# Nanobody variants against a Bacillota nucleotidyltransferase domain protein

The target was the polymerase beta nucleotidyltransferase domain-containing protein from Bacillota.

Target sequence: MNIDKDKVNKIIQFLTGNIEPYLIYLFGTSVNGIFREDSDIDIAFISDSNTTDYEIFMLAQKLANILKRDVDLINLKKASTVFRIQVIAKGEKIYCSDNKRRAYFEMYAFKDYATLNEEREIVLKNIKKRGKIYE

Starting nanobody, numbered sequentially rather than by an antibody scheme: QVQLVESGGGLVQAGGSLRLSCAASGFLSRIFIMAWYRQAPGKQRELVAAIGSDDPTAYADFVKGRFTISRGNAKNTVYLQMNSLSVEDTAVYYCATLIYYPDGSLYTYWGQGTQVTVSS

A model of the two together, with the target as the first chain:
């Protein structure tokens, strides 16, 4: 993990105190890249609360003030199939209060991604067939 | 070039047990999840069980505690212990995995399947 432990603890304390997530990931340069002074902190979470996009934006601004860095805060419940699986595979889990729900979330993210890939392969094969016809 | 090889299928009487195995080989990098699916004749393929990178497990509702997914000592192998089998469990069982590669790509791989047949 490229981000220091003090910042990680502040993220966990802030989010658990405000939206009671059961799962938090870090992703992006704080995990996998070169983490610089001006690097954004990318955070993904799952919570039972029905947090609006406006509330998430306001929380990200408050957390950015705490961390003295730009913060991107993403609700995985609303994220795309591709984004979810990329966070699971590439990210770092920094908090989990419910391992059973995490296991099911990850299982269904994988299921949805596998289904999407099968559908995309069918479409790509059909495009190639039509391309050959018009050639 | 990744291969998934299932084994352990066969014919079993209702109430019996089978243990399926799946081994991944080839150019493996970071395996994040391994799962079992099944497909009965004329039906859609359905998820049975999955095991994640930290070994948490998840099961479809129809499993009802009868099956257990586990990981072998080598993290590229998984098992499905199937107990209290019924005729409705008759299907081809497939192993699937998601692998992350250093270039940032994610690929889903499927095995060829192993037949499970439960007789009344």
């Amino acid at each position: 993990m490229n981000i220091d432990k003090d910042k990680v603890n502040k993220i966990i304390q802030f989010l658990t105190g405000n939206i009671e997530p059961y799962l938090i990931y870090l992703f992006g340069t704080s995990v996998n890249g070169i983490f610089r002074e001006d690097s954004d902190i990318d955070i993904a979470f799952i919570s039972d609360s029905n947090t609006t996009d406006y509330e998430i934006f306001m929380l990200a601004q408050k957390l950015a003030n705490i961390l003295k860095r730009d913060v991107d805060l993403i609700n995985l419940k609303k994220a795309s199939t591709v984004f979810r699986i990329q966070v699971i595979a590439k990210g770092e889990k920094i908090y989990c209060s419910d391992n059973k729900r995490r296991a099911y979330f990850e299982m269904y993210a994988f299921k949805d991604y596998a289904t999407l890939n099968e559908e995309r392969e069918i479409v790509l094969k059909n495009i190639k067939k039509r391309g050959k016809i018009y050639e | 070039q990744v291969q998934l090889v299932e084994s352990g299928g066969g014919l079993v009487q209702a109430g019996g047990s089978l243990r399926l195995s799946c081994a991944a080989s080839g150019f493996l990098s970071r395996i994040f999840i391994m799962a079992w699916y099944r497909q009965a004749p004329g039906k859609q393929r359905e998820l049975v069980a999955a095991i994640g990178s930290d070994d948490p497990t998840a099961y479809a509702d129809f499993v009802k505690g009868r099956f257990t997914i586990s990981r072998g000592n080598a993290k590229n192998t998984v098992y499905l212990q199937m107990n209290s089998l019924s005729v409705e469990d008759t299907a081809v069982y497939y192993c699937a995995t998601l692998i992350y590669y250093p270039d940032g790509s994610l690929y889903t791989y499927w095995g060829q399947g192993t037949q499970v047949t439960v007789s009344s």

Every structure and outcome here came from computation, and none was measured.

## CDR3 against the target's helices

L106P lowered the predicted affinity relative to the starting design, which served as the current lead. Binder L106 in CDR3 had rested against target I85, Q86, A89 and Y113, and its backbone had hydrogen-bonded to that tyrosine. With proline, the nanobody could not be placed reliably on the target. Proline restricts the backbone and lacks leucine's reach, so either loop shape or packing may have suffered.

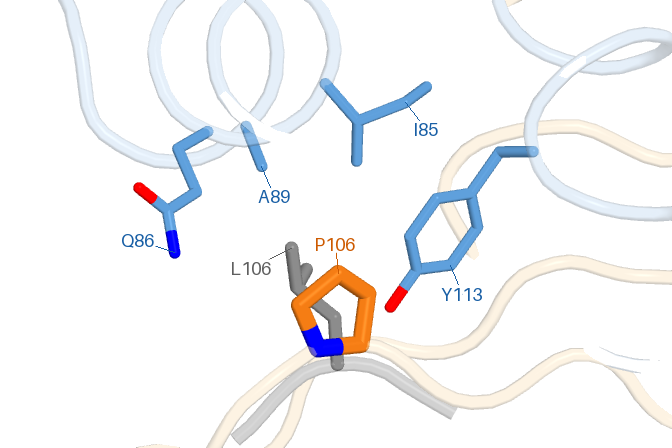
Binder edit L106P, with the old side chain in gray, the new one in orange, and target I85, Q86, A89 and Y113 in blue. Each close-up shows one of several predicted models, with close polar atoms joined by dashes; a bond that most other predictions lack is treated as absent in the text.

After I99N, the expected affinity was reduced. Binder I99 in CDR3 had no consistent contact with the target, yet the asparagine candidate had no dependable binding mode. The contacts did not explain this, though the isoleucine may have supported the loop from within the nanobody.

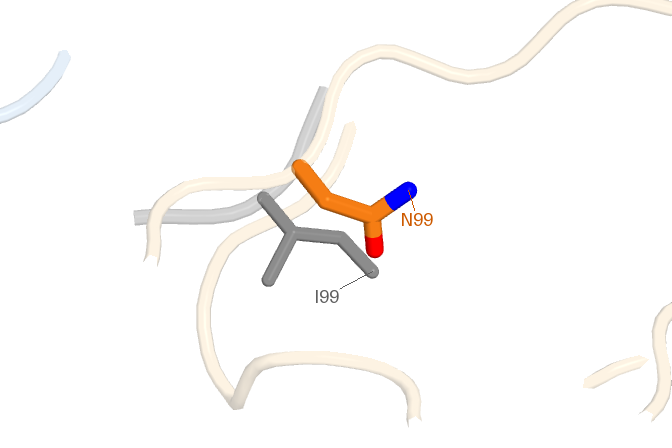
Binder edit I99N, with no target residue near enough to be drawn.

G104L gave a modelled interface that ranked below the current lead's. The backbone of binder G104 in CDR3 had formed a hydrogen bond with target K90, and with leucine the whole complex became uncertain. Glycine can adopt backbone angles that strain other residues, so this part of the loop may have needed that freedom, or lacked room for a side chain.

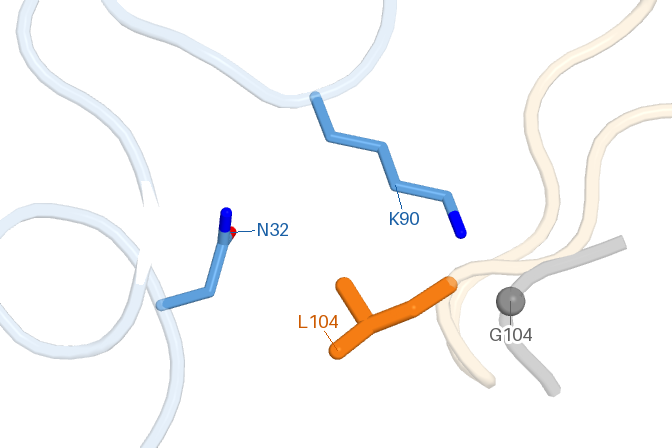
Binder edit G104L beside target N32 and K90.

The L98I candidate behaved as a compromised binder in the prediction. Binder L98 in CDR3 had lain against target I85, F110 and Y113, a largely hydrophobic cluster, whereas isoleucine yielded no trustworthy arrangement. The two residues are equal in size, which suggested a problem of shape: isoleucine branches next to the backbone, and leucine one carbon farther out.

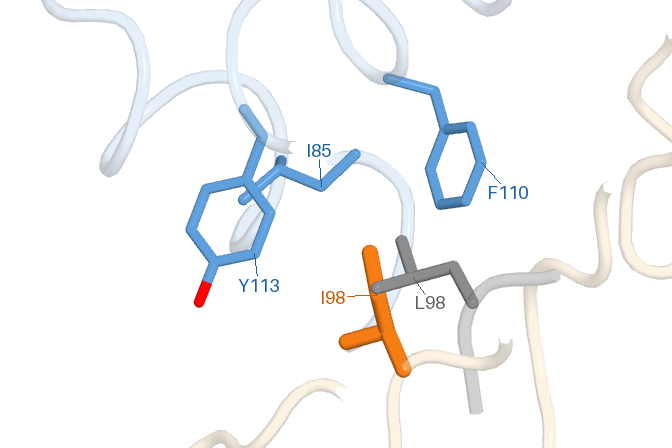
Binder edit L98I among target I85, F110 and Y113.

For A96M, the computed affinity declined. Binder A96, at the base of CDR3, had touched target F110, a ring also contacted by binder I33, A35, L98 and T108. The methionine candidate did not settle convincingly on the target, perhaps because a long side chain could not fit into such a crowded spot.

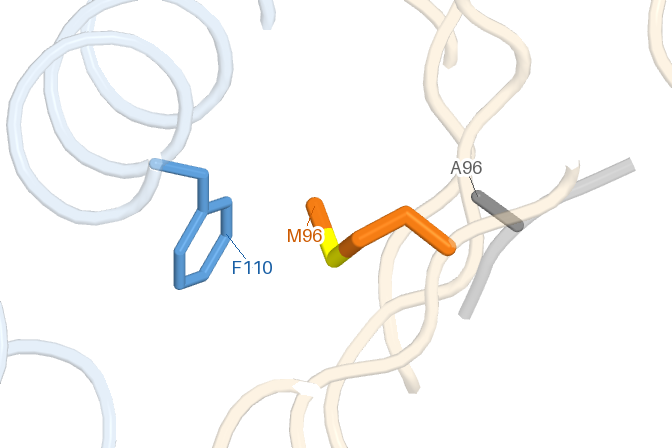
Binder edit A96M next to target F110.

With L106N, the predicted affinity decreased against the current lead. No reliable complex emerged, so there were no new contacts to compare with the leucine's packing on target I85, Q86, A89 and Y113. Asparagine is polar and lacks proline's backbone constraint, which made the loss of a well-fitting hydrophobic side chain a plausible common cause for both results.

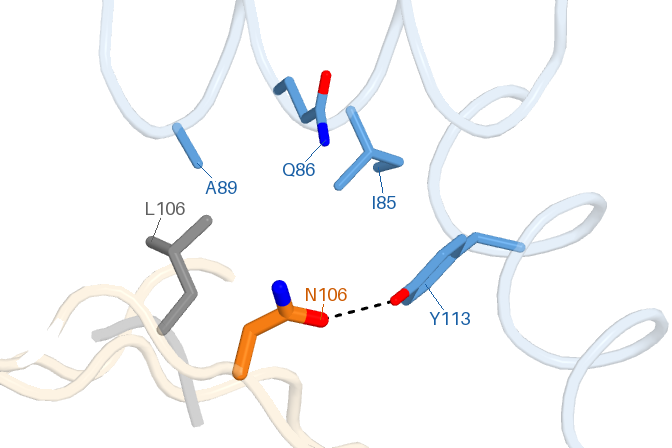
Binder edit L106N with target I85, Q86, A89 and Y113.

## CDR1 near target F110 and A89

Modelled affinity after I33L was reduced. Binder I33 in CDR1 had been part of the group around target F110, and with leucine the nanobody's position was poorly defined. As at binder position 98, exchanging one isomer for the other was enough to matter, suggesting that this ring needed a close geometric fit as well as hydrophobic neighbours.

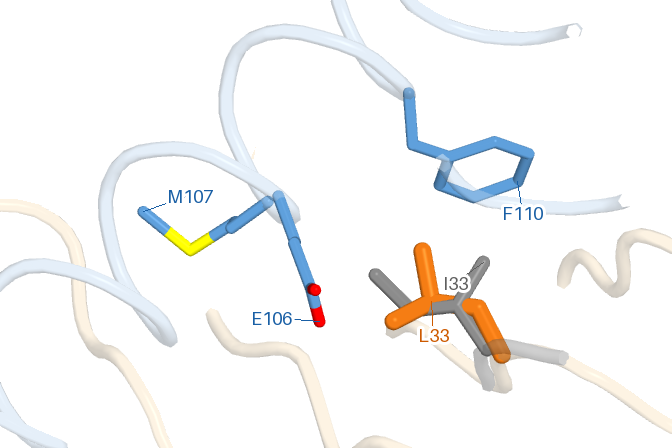
Binder edit I33L near target E106, M107 and F110.

F32I produced a predicted interface far better than that of the current lead. Binder F32 in CDR1 had made no lasting contact with the target, while the isoleucine nestled against target A89. A compact aliphatic side chain suits alanine's small methyl group, and removing the bulky ring may also have helped the loop sit closer. This candidate became the current lead, and F32I was carried forward.

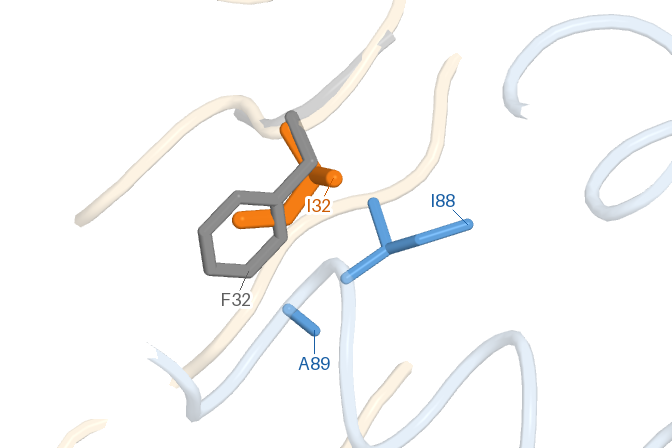
Binder edit F32I beside target I88 and A89.

The R30G candidate was modelled as a weaker binder than the new lead. Binder R30 in CDR1 had hydrogen-bonded to the backbone of target A89, and glycine kept no regular contact. Arginine's long side chain can donate hydrogen bonds to a backbone carbonyl, so the edit probably cost an anchor and may also have loosened the loop.

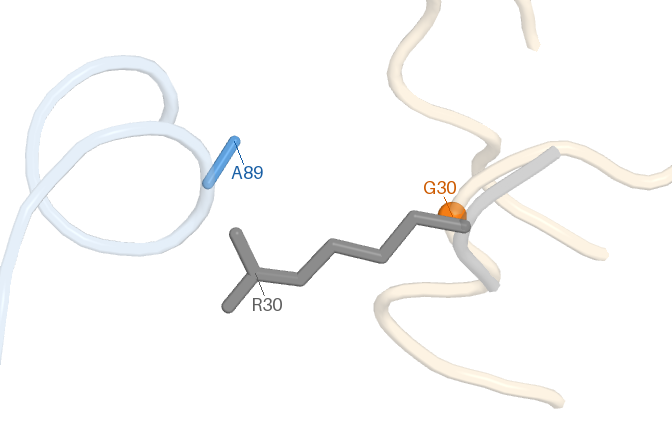
Binder edit R30G near target A89.

## CDR3 around target A89 and K90

For Y100L, the expected affinity held about steady. Binder Y100 in CDR3 had leaned on target K90, and leucine did the same. Lysine's hydrocarbon stem can pair with either an aromatic or an aliphatic group, so the ring and hydroxyl appeared dispensable. With no clear gain, the current lead kept its tyrosine.

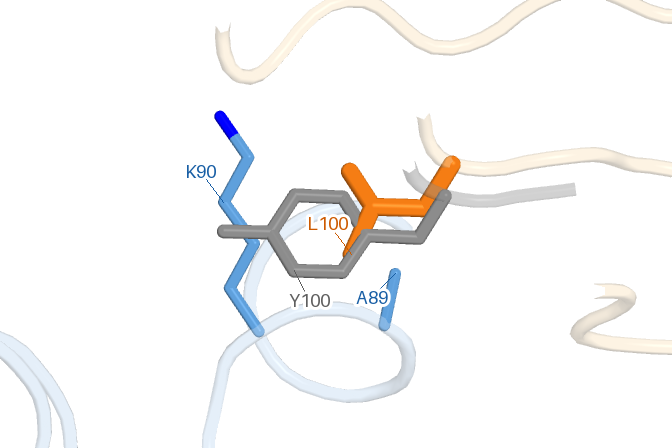
Binder edit Y100L alongside target A89 and K90.

Following L106G, the computed affinity fell below that of the current lead, in which binder L106 contacted target Q86 and A89. Glycine gave up that packing and made a backbone hydrogen bond to target Y113. Elsewhere, binder Y100 gained contact with target A89, but binder G104 lost its hydrogen bond to target K90, and binder D54 came close to target E106, another negative charge. The new contacts apparently could not offset these changes, consistent with leucine helping to seat the loop.

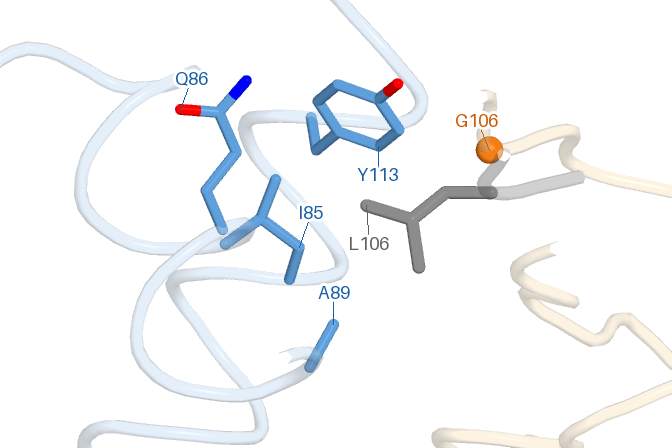
Binder edit L106G with target I85, Q86, A89 and Y113.

## CDR2 and the base of CDR3

Predicted affinity after A58I was sharply reduced. Binder A58 in CDR2 had fitted against target A103, Y104 and M107, and the isoleucine candidate had no credible bound arrangement. A space suited to one methyl group was probably too tight for a branched side chain.

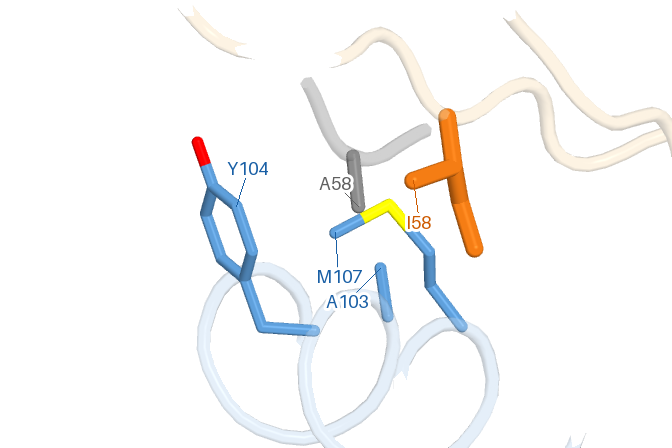
Binder edit A58I facing target A103, Y104 and M107.

T97I left the modelled interface worse than the current lead's. Binder T97 in CDR3 had only grazed target F110, and isoleucine made no persistent contact, although binder I33 picked up packing against target E106. These small shifts offered no clear explanation for the decline.

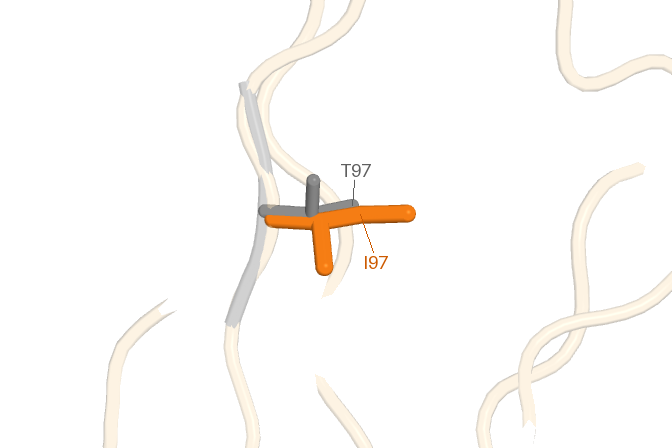
Binder edit T97I, with no target residue within drawing range.

The A58S candidate came out as a poorer binder in the computation. Serine still touched target A103 and M107 but no longer Y104, which also lost its hydrogen bond to the backbone of binder Y59. Binder L47 in the framework gained a contact with target Y108. Serine is only a little larger than alanine, so its polar hydroxyl may have been a poor match for this mostly nonpolar patch.

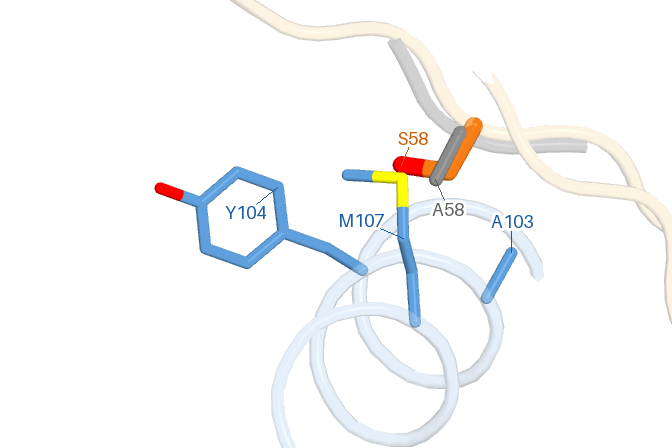
Binder edit A58S against target A103, Y104 and M107.

For G52L, the predicted affinity improved greatly. Binder G52 in CDR2 had made no stable contact, whereas leucine reached target R102, A103 and E106. It probably filled a vacant space lined by the alanine and the hydrocarbon portions of the two charged residues. Binder P56 shifted its contact from target A103 to N99, and binder L47 added one with target Y108. G52L was carried forward with F32I in the new current lead.

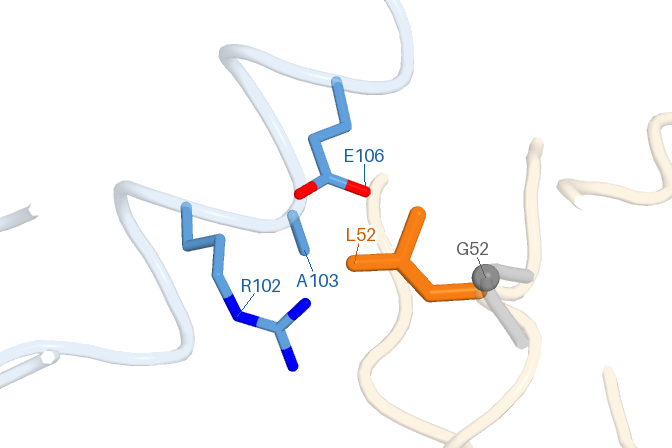
Binder edit G52L with target R102, A103 and E106.

With A58L, the expected affinity dropped far below that of the current lead. Leucine retained contact with target Y104 and M107 but lost A103. In addition, binder L47 parted from target Y108 and K111, and binder L52 from target R102. The extra bulk seemed to push the surfaces apart, in keeping with the isoleucine result at this position.

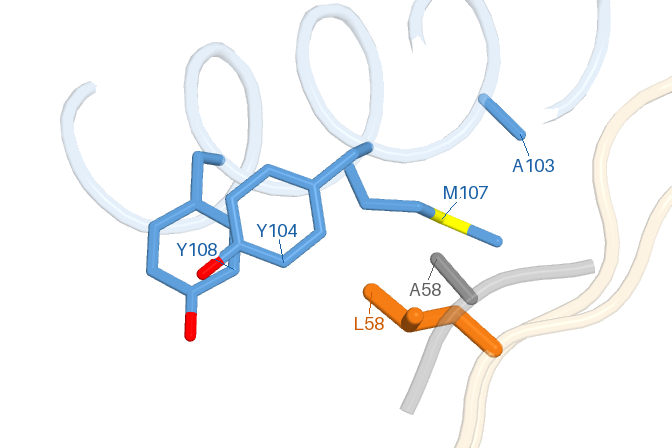
Binder edit A58L near target A103, Y104, M107 and Y108.

Computed affinity after L52F was much reduced. Phenylalanine kept the leucine's contacts with target A103 and E106 but exchanged R102 for M107. Binder P56 also lost target N99, and binder R30 lost its hydrogen bond to the backbone of target A89. The larger, rigid ring may have shifted the nanobody enough to disturb CDR1 as well as CDR2, and the current lead kept its leucine.

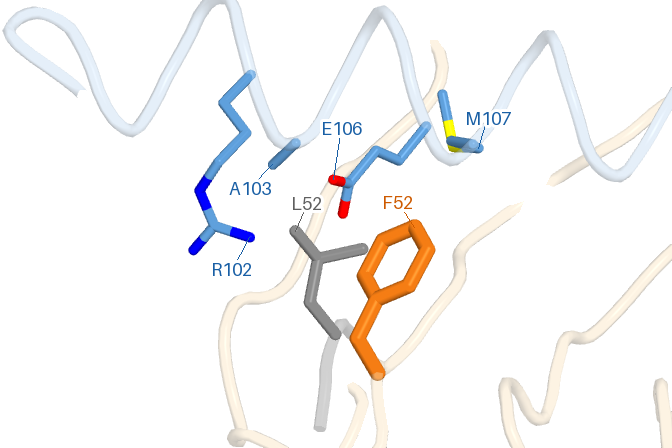
Binder edit L52F among target R102, A103, E106 and M107.

## The interface as a whole

The best candidate overall was F32I+G52L, predicted to bind far better than the starting design.

Its sequence: QVQLVESGGGLVQAGGSLRLSCAASGFLSRIIIMAWYRQAPGKQRELVAAILSDDPTAYADFVKGRFTISRGNAKNTVYLQMNSLSVEDTAVYYCATLIYYPDGSLYTYWGQGTQVTVSS

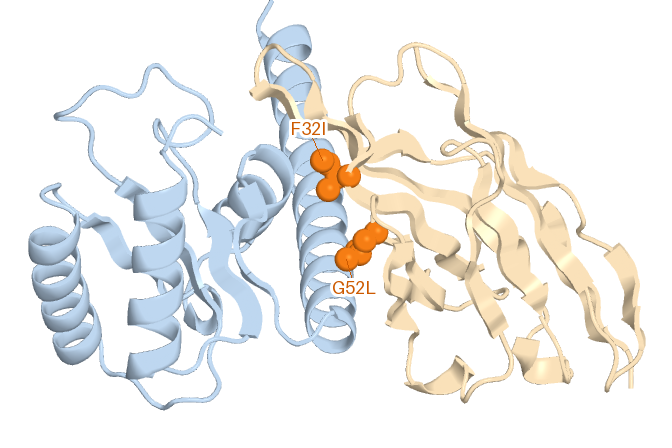
The whole F32I+G52L complex, with the target in pale blue, the binder in pale orange and the side chains that differ from the start as orange spheres.

The predictions favored a closely fitted hydrophobic surround for target F110, supplied by binder I33, A35, Y37, A96, L98 and T108. Within it, they preferred isoleucine at 33, leucine at 98 and a small alanine at 96. Along the same target helix, they favored alanine at binder position 58 over both bulkier and more polar residues, and leucine at 52 over both glycine and phenylalanine. Salt bridges from binder R45 to target E118 and from binder D54 to target R102 flanked this region, although neither binder residue was edited.

Around target A89 and K90, the predictions favored a compact aliphatic residue at binder position 32, a hydrogen-bonding arginine at 30, glycine at 104 and leucine at 106, while position 100 accepted tyrosine or leucine. They also favored keeping binder T97 and I99 despite their scant contact with the target. The things to avoid, on this evidence, were extra bulk at binder positions 58, 96 and 104, phenylalanine at 52, polar replacements at 58, 99 and 106, and altered branching next to target F110.